Researcher: The target is the NIF system FeS cluster assembly NifU N-terminal domain-containing protein from the Microgenomates group.

Target sequence: MNSAYRDEILEHYREPLNYGKLLSCTVSSKQTNPFCGDEIEIYVKFDKNFLGVLANPPPRWTWAIQEIAFTGKGCAISIAGASMLTEYAKGKTKKELTKFSQEDMLRLLGIEVSETRKKCALLGWSILQDCLSNN

Starting minibinder: PPSYAELRALLRALRAARSPEQRIELVERFRRVFREGEREAGSDEAARRAYRRLRLSFRVVLRWDAIRRN

Predicted starting complex, target first:
């Protein structure tokens, strides 16, 4: 594991980006890791008028993330993952984010994770995908 | 501080950038202005924290850009 990336993980853990509730959100979703009790909630506000054409309702996959935030508690990898993912997701469309794979999430994290820690690394990713599918 | 506001604007521009040339210019400018901001902050802990958080955001933007190029 590259020590510079490990230090970055710890910085995200200690002072995560986008931390807080988003009271005026389109959707939110909360999940826990049942084996270690990590808990994360992600709040998303979509810009549904991204294209501005209402005569042919725009497909929902063209909606863009206007605002995104998260709260939670858990291990450094879970929290840093949510911090990095929510920062990446700003301004992205549903189409772009549904194509963002589990492997992409692990690459974004920038460290190798054991099979045991993959659930921690992917918790925020799983929640974001749930937010994208529930509207 | 003027460096903080400029860095926020540069991050916004980086997210919107459409060409590799534009991104390279914005990255170089971000790095120059960031060094100036660190000098401005000196020993002010609140300012140092604010710049540290901007650096984290910048690194996320850079890392994803590298992932896309694979």
């Amino acid at each position: 594991m590259n020590s510079a990336y490990r230090d970055e993980i710890l910085e995200h853990y200690r002072e995560p980006l986008n931390y807080g509730k988003l009271l005026s959100c389109t959707v939110s979703s909360k999940q826990t890791n049942p084996f270690c009790g990590d808990e994360i909630e992600i709040y998303v506000k979509f810009d549904k008028n991204f294209l501005g054409v209402l005569a042919n309702p725009p497909p929902r996959w063209t909606w863009a993330i206007q605002e995104i935030a998260f709260t939670g508690k858990g291990c450094a990898i879970s929290i840093a993952g949510a911090s990095m993912l929510t920062e990446y997701a700003k301004g992205k469309t549903k189409k772009e984010l549904t194509k963002f794979s589990q492997e992409d999430m692990l690459r974004l994290l920038g460290i190798e994770v054991s099979e045991t820690r993959k659930k921690c690394a992917l918790l925020g990713w799983s929640i974001l995908q749930d937010c994208l599918s529930n509207n | 501080p003027p460096s903080y506001a400029e860095l926020r604007a540069l991050l916004r521009a980086l997210r919107a950038a459409r060409s590799p040339e534009q991104r390279i210019e914005l990255v170089e400018r971000f790095r120059r202005v960031f060094r100036e901001g660190e000098r401005e902050a000196g020993s002010d802990e609140a300012a140092r924290r604010a710049y540290r958080r901007l650096r984290l955001s910048f690194r996320v933007v850079l890392r994803w850009d590298a992932i896309r190029r694979n």

Modeller: All structures and binding outcomes here are predictions, with no affinity measurements behind them.

Researcher: What does S to A at position 57 of the binder do? The serine hydrogen-bonds to target E87 and rests against it.

Modeller: The modelled interaction is essentially unchanged, so the baseline stays. Alanine still touches E87, suggesting the hydrogen bond is dispensable.

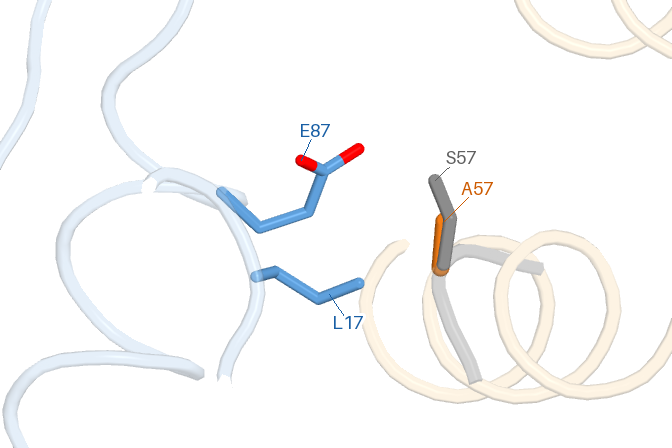
S to A at position 57 near target L17 and E87, with the old side chain gray, the new orange and the target blue. Here and below, any dashes link polar atoms that lie close in one sampled model; the discussion ignores those that don't recur across predictions.

Researcher: And V to I at position 61? This valine, in the binder's third helix, makes no lasting target contact.

Modeller: The modelled interaction gets stronger, making this the baseline. Isoleucine also stays off the target, so contacts don't explain the gain.

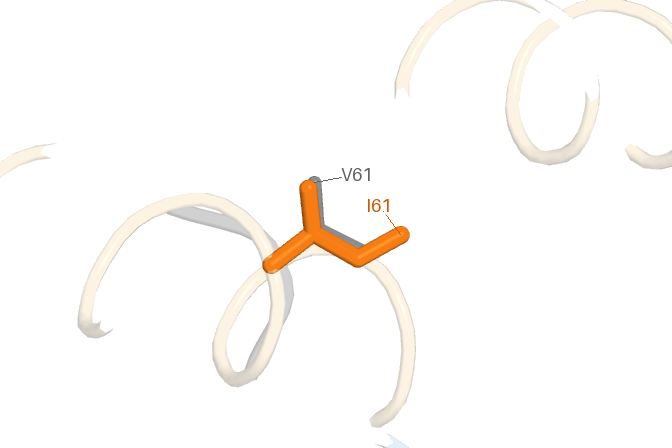
V to I at position 61, with no target residue nearby.

Researcher: Take R to K at position 59, R to F at 63 and I to T at 67. R59 touches target E8, and I67 touches target R107 and L108. R63 salt-bridges to E8, lies against target Y5 and L108, and hydrogen-bonds to the target backbone at L108 and L109.

Modeller: Together they are computed to be unfavorable and are dropped. K59 pairs with E8 and binder W64 gains a hydrogen bond to target Y88, but T67 only grazes R107. F63 meets R107 and L108 without arginine's polar bonds, a plausible but unisolated cause.

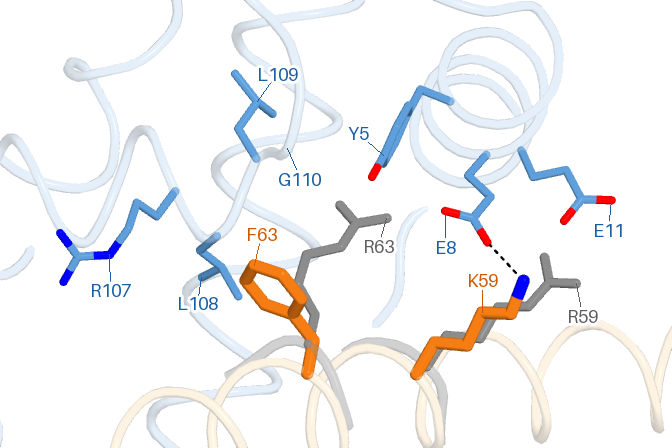
R to F at position 63 and R to K at 59, with target Y5, E8, E11 and R107 through G110.

Researcher: What about S to A at position 57 again, now alongside I61? Serine still hydrogen-bonds to target E87.

Modeller: Here the modelled interaction strengthens, and A57 joins the baseline. Alanine keeps only the packing against E87, as before. Its helix preference may help, but contacts don't explain the different outcome.

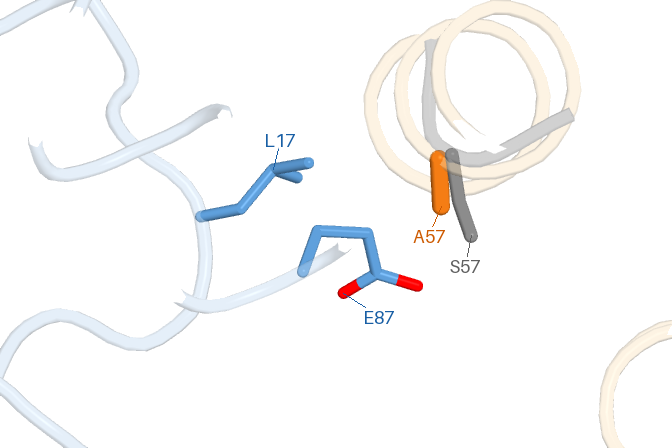
S to A at position 57, with target L17 and E87.

Researcher: Suppose we change R to K at position 63. Besides its salt bridge and backbone bonds, arginine touches target Y5, M84 and L108.

Modeller: The modelled interaction weakens, so arginine stays. Lysine retains E8 and L108 but loses Y5, M84 and the L109 bond, while binder W64 loses target F100 and D104. Charge alone seems insufficient: arginine's broad guanidinium group can bond to more partners at once.

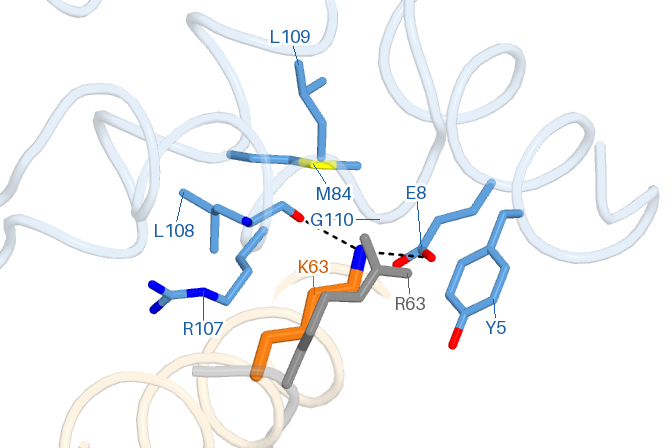
R to K at position 63, with target Y5, E8, M84 and R107 through G110.

Researcher: Consider R to L at position 15, R to Y at 53 and A to D at 57. R15, in the first helix, pairs with target E87 beside target K90. R53 touches target L17 and bonds to the target backbone at E15 and P16. A57 touches E87.

Modeller: This is computed to be highly unfavorable and is discarded. No reliable binding arrangement emerges, so new contacts are unknown. Removing E87's positive partner while adding a negative neighbor could cause repulsion, though losing R53 may matter too.

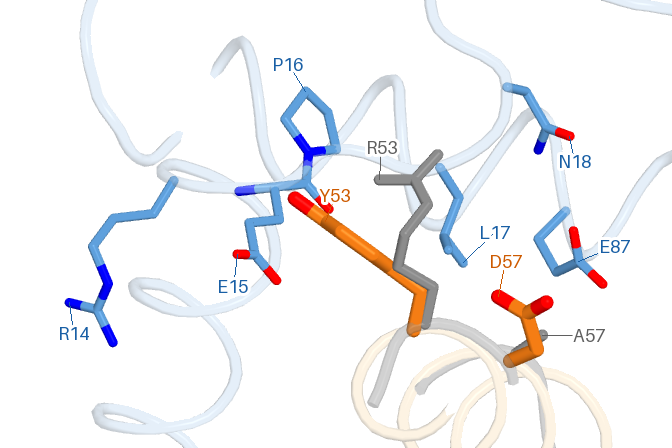
R to Y at position 53 and A to D at 57, overlaid on the baseline's pose, with target R14 through N18 and E87.

Researcher: How about R to H at position 49, R to Y at 63 and I to M at 67? R49 salt-bridges to target E15, R63 has its usual network, and I67 touches target R107.

Modeller: The modelled interaction gets weaker, and the baseline stands. H49 hydrogen-bonds to E15, Y63 keeps only target Y5, and M67 skims R107. Binder R52 also loses its E15 bridge. The missing charge pairs probably outweigh new packing by binder R53 and W64.

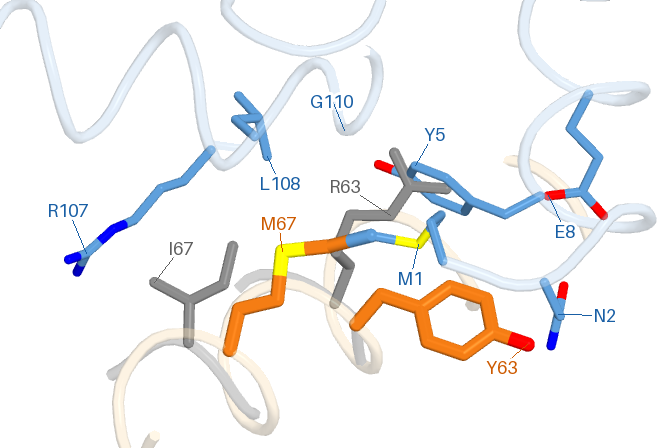
R to Y at position 63 and I to M at 67, with target residues including Y5, E8, R107 and L108.

Researcher: And A to E at position 46, which has no regular target partner?

Modeller: Predicted binding holds level, and alanine stays. Glutamate finds no partner either, which probably explains the tolerance.

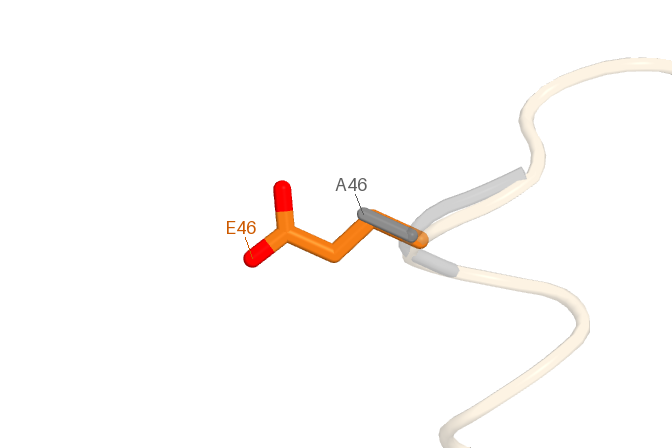
A to E at position 46, with no target residue nearby.

Researcher: What happens with A to W at position 57, against target E87?

Modeller: The modelled interaction becomes much weaker, so we keep alanine. Tryptophan touches and hydrogen-bonds to E87, but binder R59 loses its bridge to target E8, and binder V60 loses target Y88. The bulky ring probably displaces the helix.

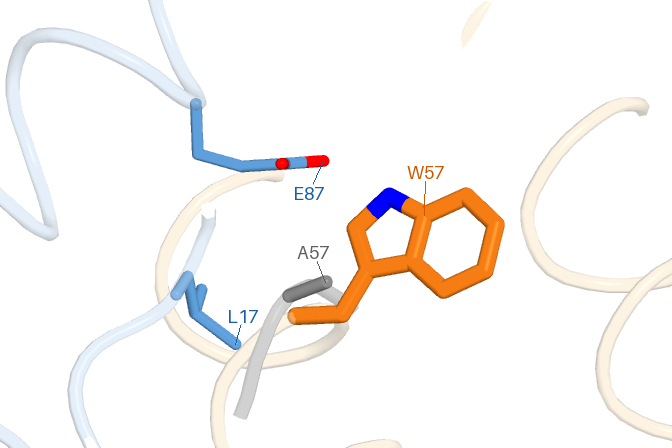
A to W at position 57, with target L17 and E87.

Researcher: Does R to Q at position 63 matter? Arginine links target E8 to the backbone at L108 and L109.

Modeller: It is computed to be unfavorable and isn't kept. Glutamine only brushes those residues, though binder R59 gains packing against E8. Being shorter and neutral, glutamine apparently cannot span the site.

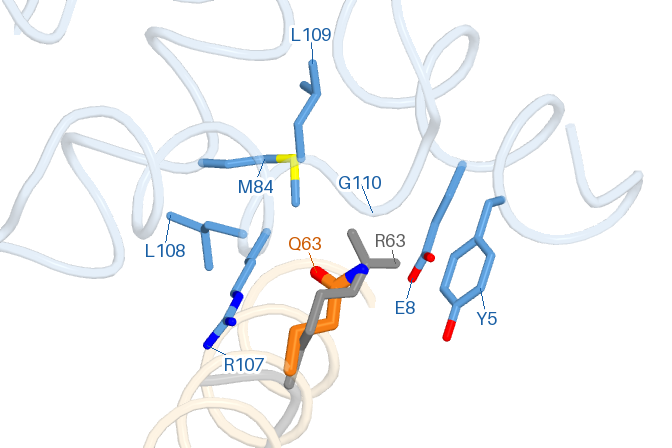
R to Q at position 63, with target Y5, E8, M84 and R107 through G110.

Researcher: Now R to M at position 52, R to A at 55 and R to L at 63. These arginines pair with target E15, E11 and E8, respectively.

Modeller: The modelled interaction weakens sharply, so the baseline remains. M52 grazes E11, A55 loses contact, and L63 keeps only target L108. Binder R53 and R59 pick up bridges to E15 and E11, but apparently cannot offset removing three positive charges from opposite this acidic patch.

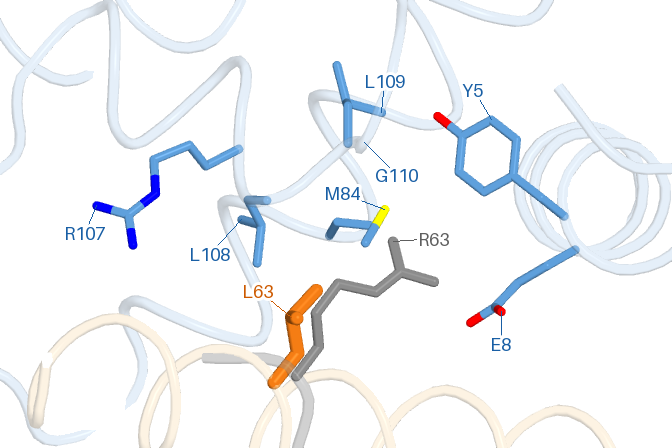
R to L at position 63, with target Y5, E8, M84 and R107 through G110.

Researcher: What about just R to H at position 52, the bridge to target E15?

Modeller: Predicted binding stays about the same, and we retain arginine. Histidine rests on target E11, while binder R53 and R59 form bridges to E15 and E11. Neighbors seem able to cover this single loss.

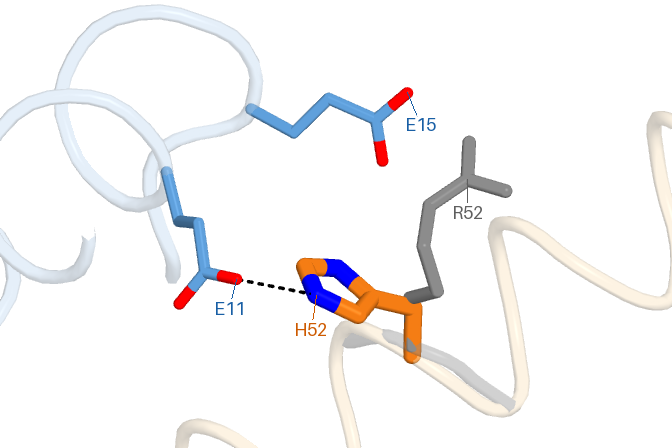
R to H at position 52, with target E11 and E15.

Researcher: Take E to T at position 38, A to G at 50 and N to Q at 70. None has a persistent target contact.

Modeller: The combination is computed to be favorable and becomes the baseline. The new residues also stay off the target, while binder R59 switches its bridge from target E8 to E11. That hardly explains the gain, and no single mutation can be credited.

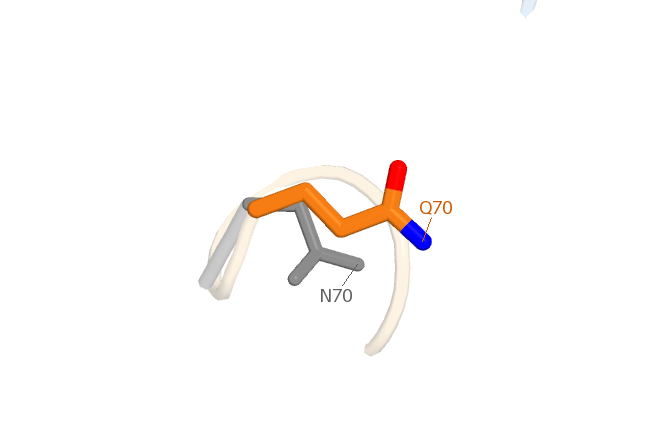
N to Q at position 70, with no target residue nearby.

Researcher: And E to A at position 40, S to G at 43 and R to L at 59? Only R59 engages the target, touching E8 and pairing with E11.

Modeller: The modelled interaction is much the same, so none is adopted. A40 and G43 make no contacts, and L59 still touches E8. That salt bridge looks expendable here.

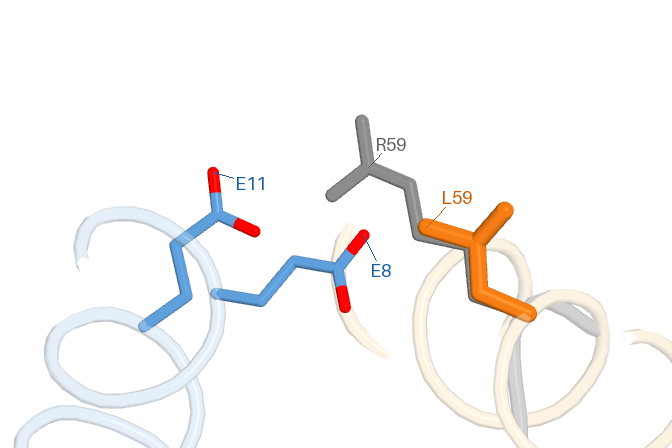
R to L at position 59, with target E8 and E11.

Researcher: Consider R to K at position 52, R to L at 63 and I to V at 67. R52 pairs with target E15, R63 holds target E8 and the backbone, and I67 touches target R107.

Modeller: This design is computed to be strongly unfavorable and is set aside. K52 lies against target E11 instead, L63 skims target M84 and L108, and V67 hardly reaches R107. Binder R59 returns to E8. The single mutations at 63 make that position the likeliest contributor.

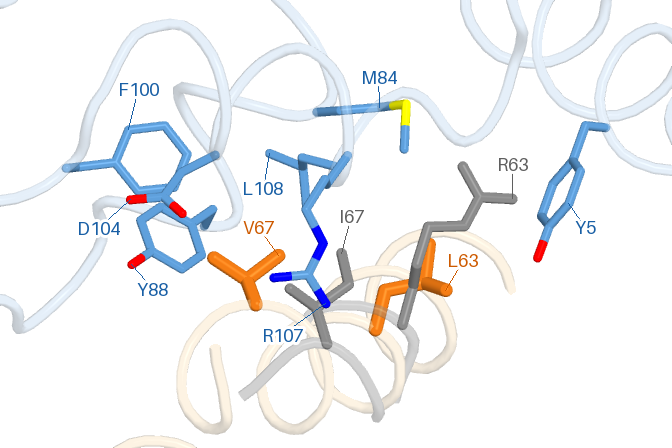
R to L at position 63 and I to V at 67, with target residues including M84, R107 and L108.

Researcher: What of R to N at position 59, R to W at 63 and W to H at 64? The arginines pair with target E11 and E8, and W64 covers target Y88, F100 and D104.

Modeller: The modelled interaction gets far weaker, leaving the baseline in place. N59 hydrogen-bonds to E8 and W63 to target Y5, while H64 retains only Y88. Despite new contacts from binder R53, R55 and L56, losing both R63's network and W64's broad surface probably costs too much.

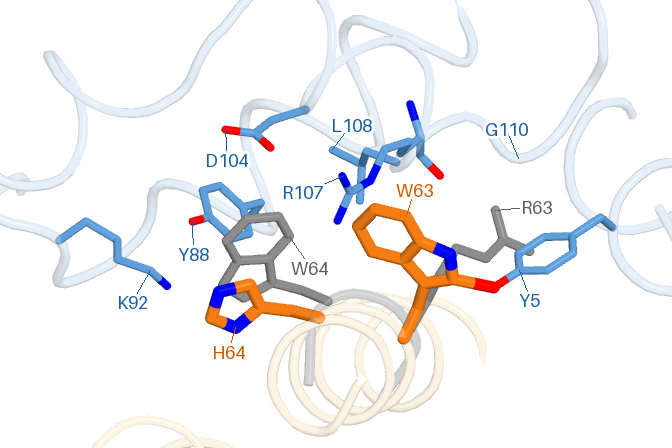
R to W at position 63 and W to H at 64, with target residues including Y5, Y88, D104 and L108.

Researcher: And A to R at position 5, E to D at 28 and F to L at 34? These first- and second-helix residues lack stable target contacts.

Modeller: Predicted binding is little changed, so they aren't kept. The replacements also stay off the target, and the contact shifts at binder R53, R59 and I67 apparently amount to little.

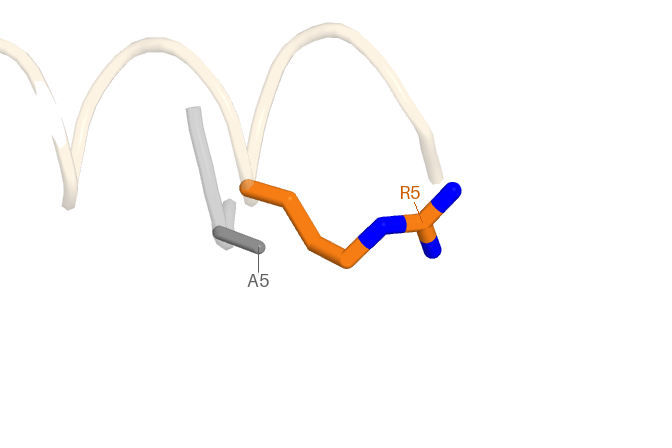
A to R at position 5, with no target residue nearby.

Researcher: Which design is best overall?

Modeller: The one carrying T38, G50, A57, I61 and Q70. Its modelled interaction is far stronger than the start's, with a confidently predicted interface.

Its sequence is: PPSYAELRALLRALRAARSPEQRIELVERFRRVFREGTREAGSDEAARRGYRRLRLAFRVILRWDAIRRQ

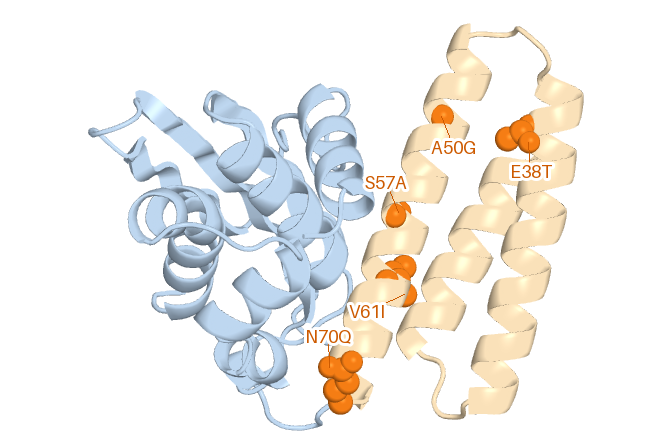
The final complex, target pale blue and binder pale orange, with side chains that differ from the start as orange spheres.

Researcher: What does this target want from a binder?

Modeller: The predictions favor a helix combining positive charges with nonpolar packing. Arginine at binder position 63 is the clearest preference, joining target E8 to the L108 and L109 backbone. Even lysine falls short.

Binder R49 and R52 pair with target E15, R59 with E11, and R15 with E87, while R53 holds the loop at target P16 and L17. The charge at 52 or 59 appears replaceable, but every design removing several arginines has weaker predicted binding.

Nonpolar binder residues supply the packing: L56 against target E11, H12 and L17, V60 against M84, E87 and Y88, W64 against Y88, F100 and D104, and I67 against R107. None was mutated alone, so their exact requirements are uncertain.

Beside target E87, the predictions favor a small residue at binder position 57. Avoid bulk there, and probably negative charge. Positions off the interface can also improve predicted binding, for reasons the contacts leave open.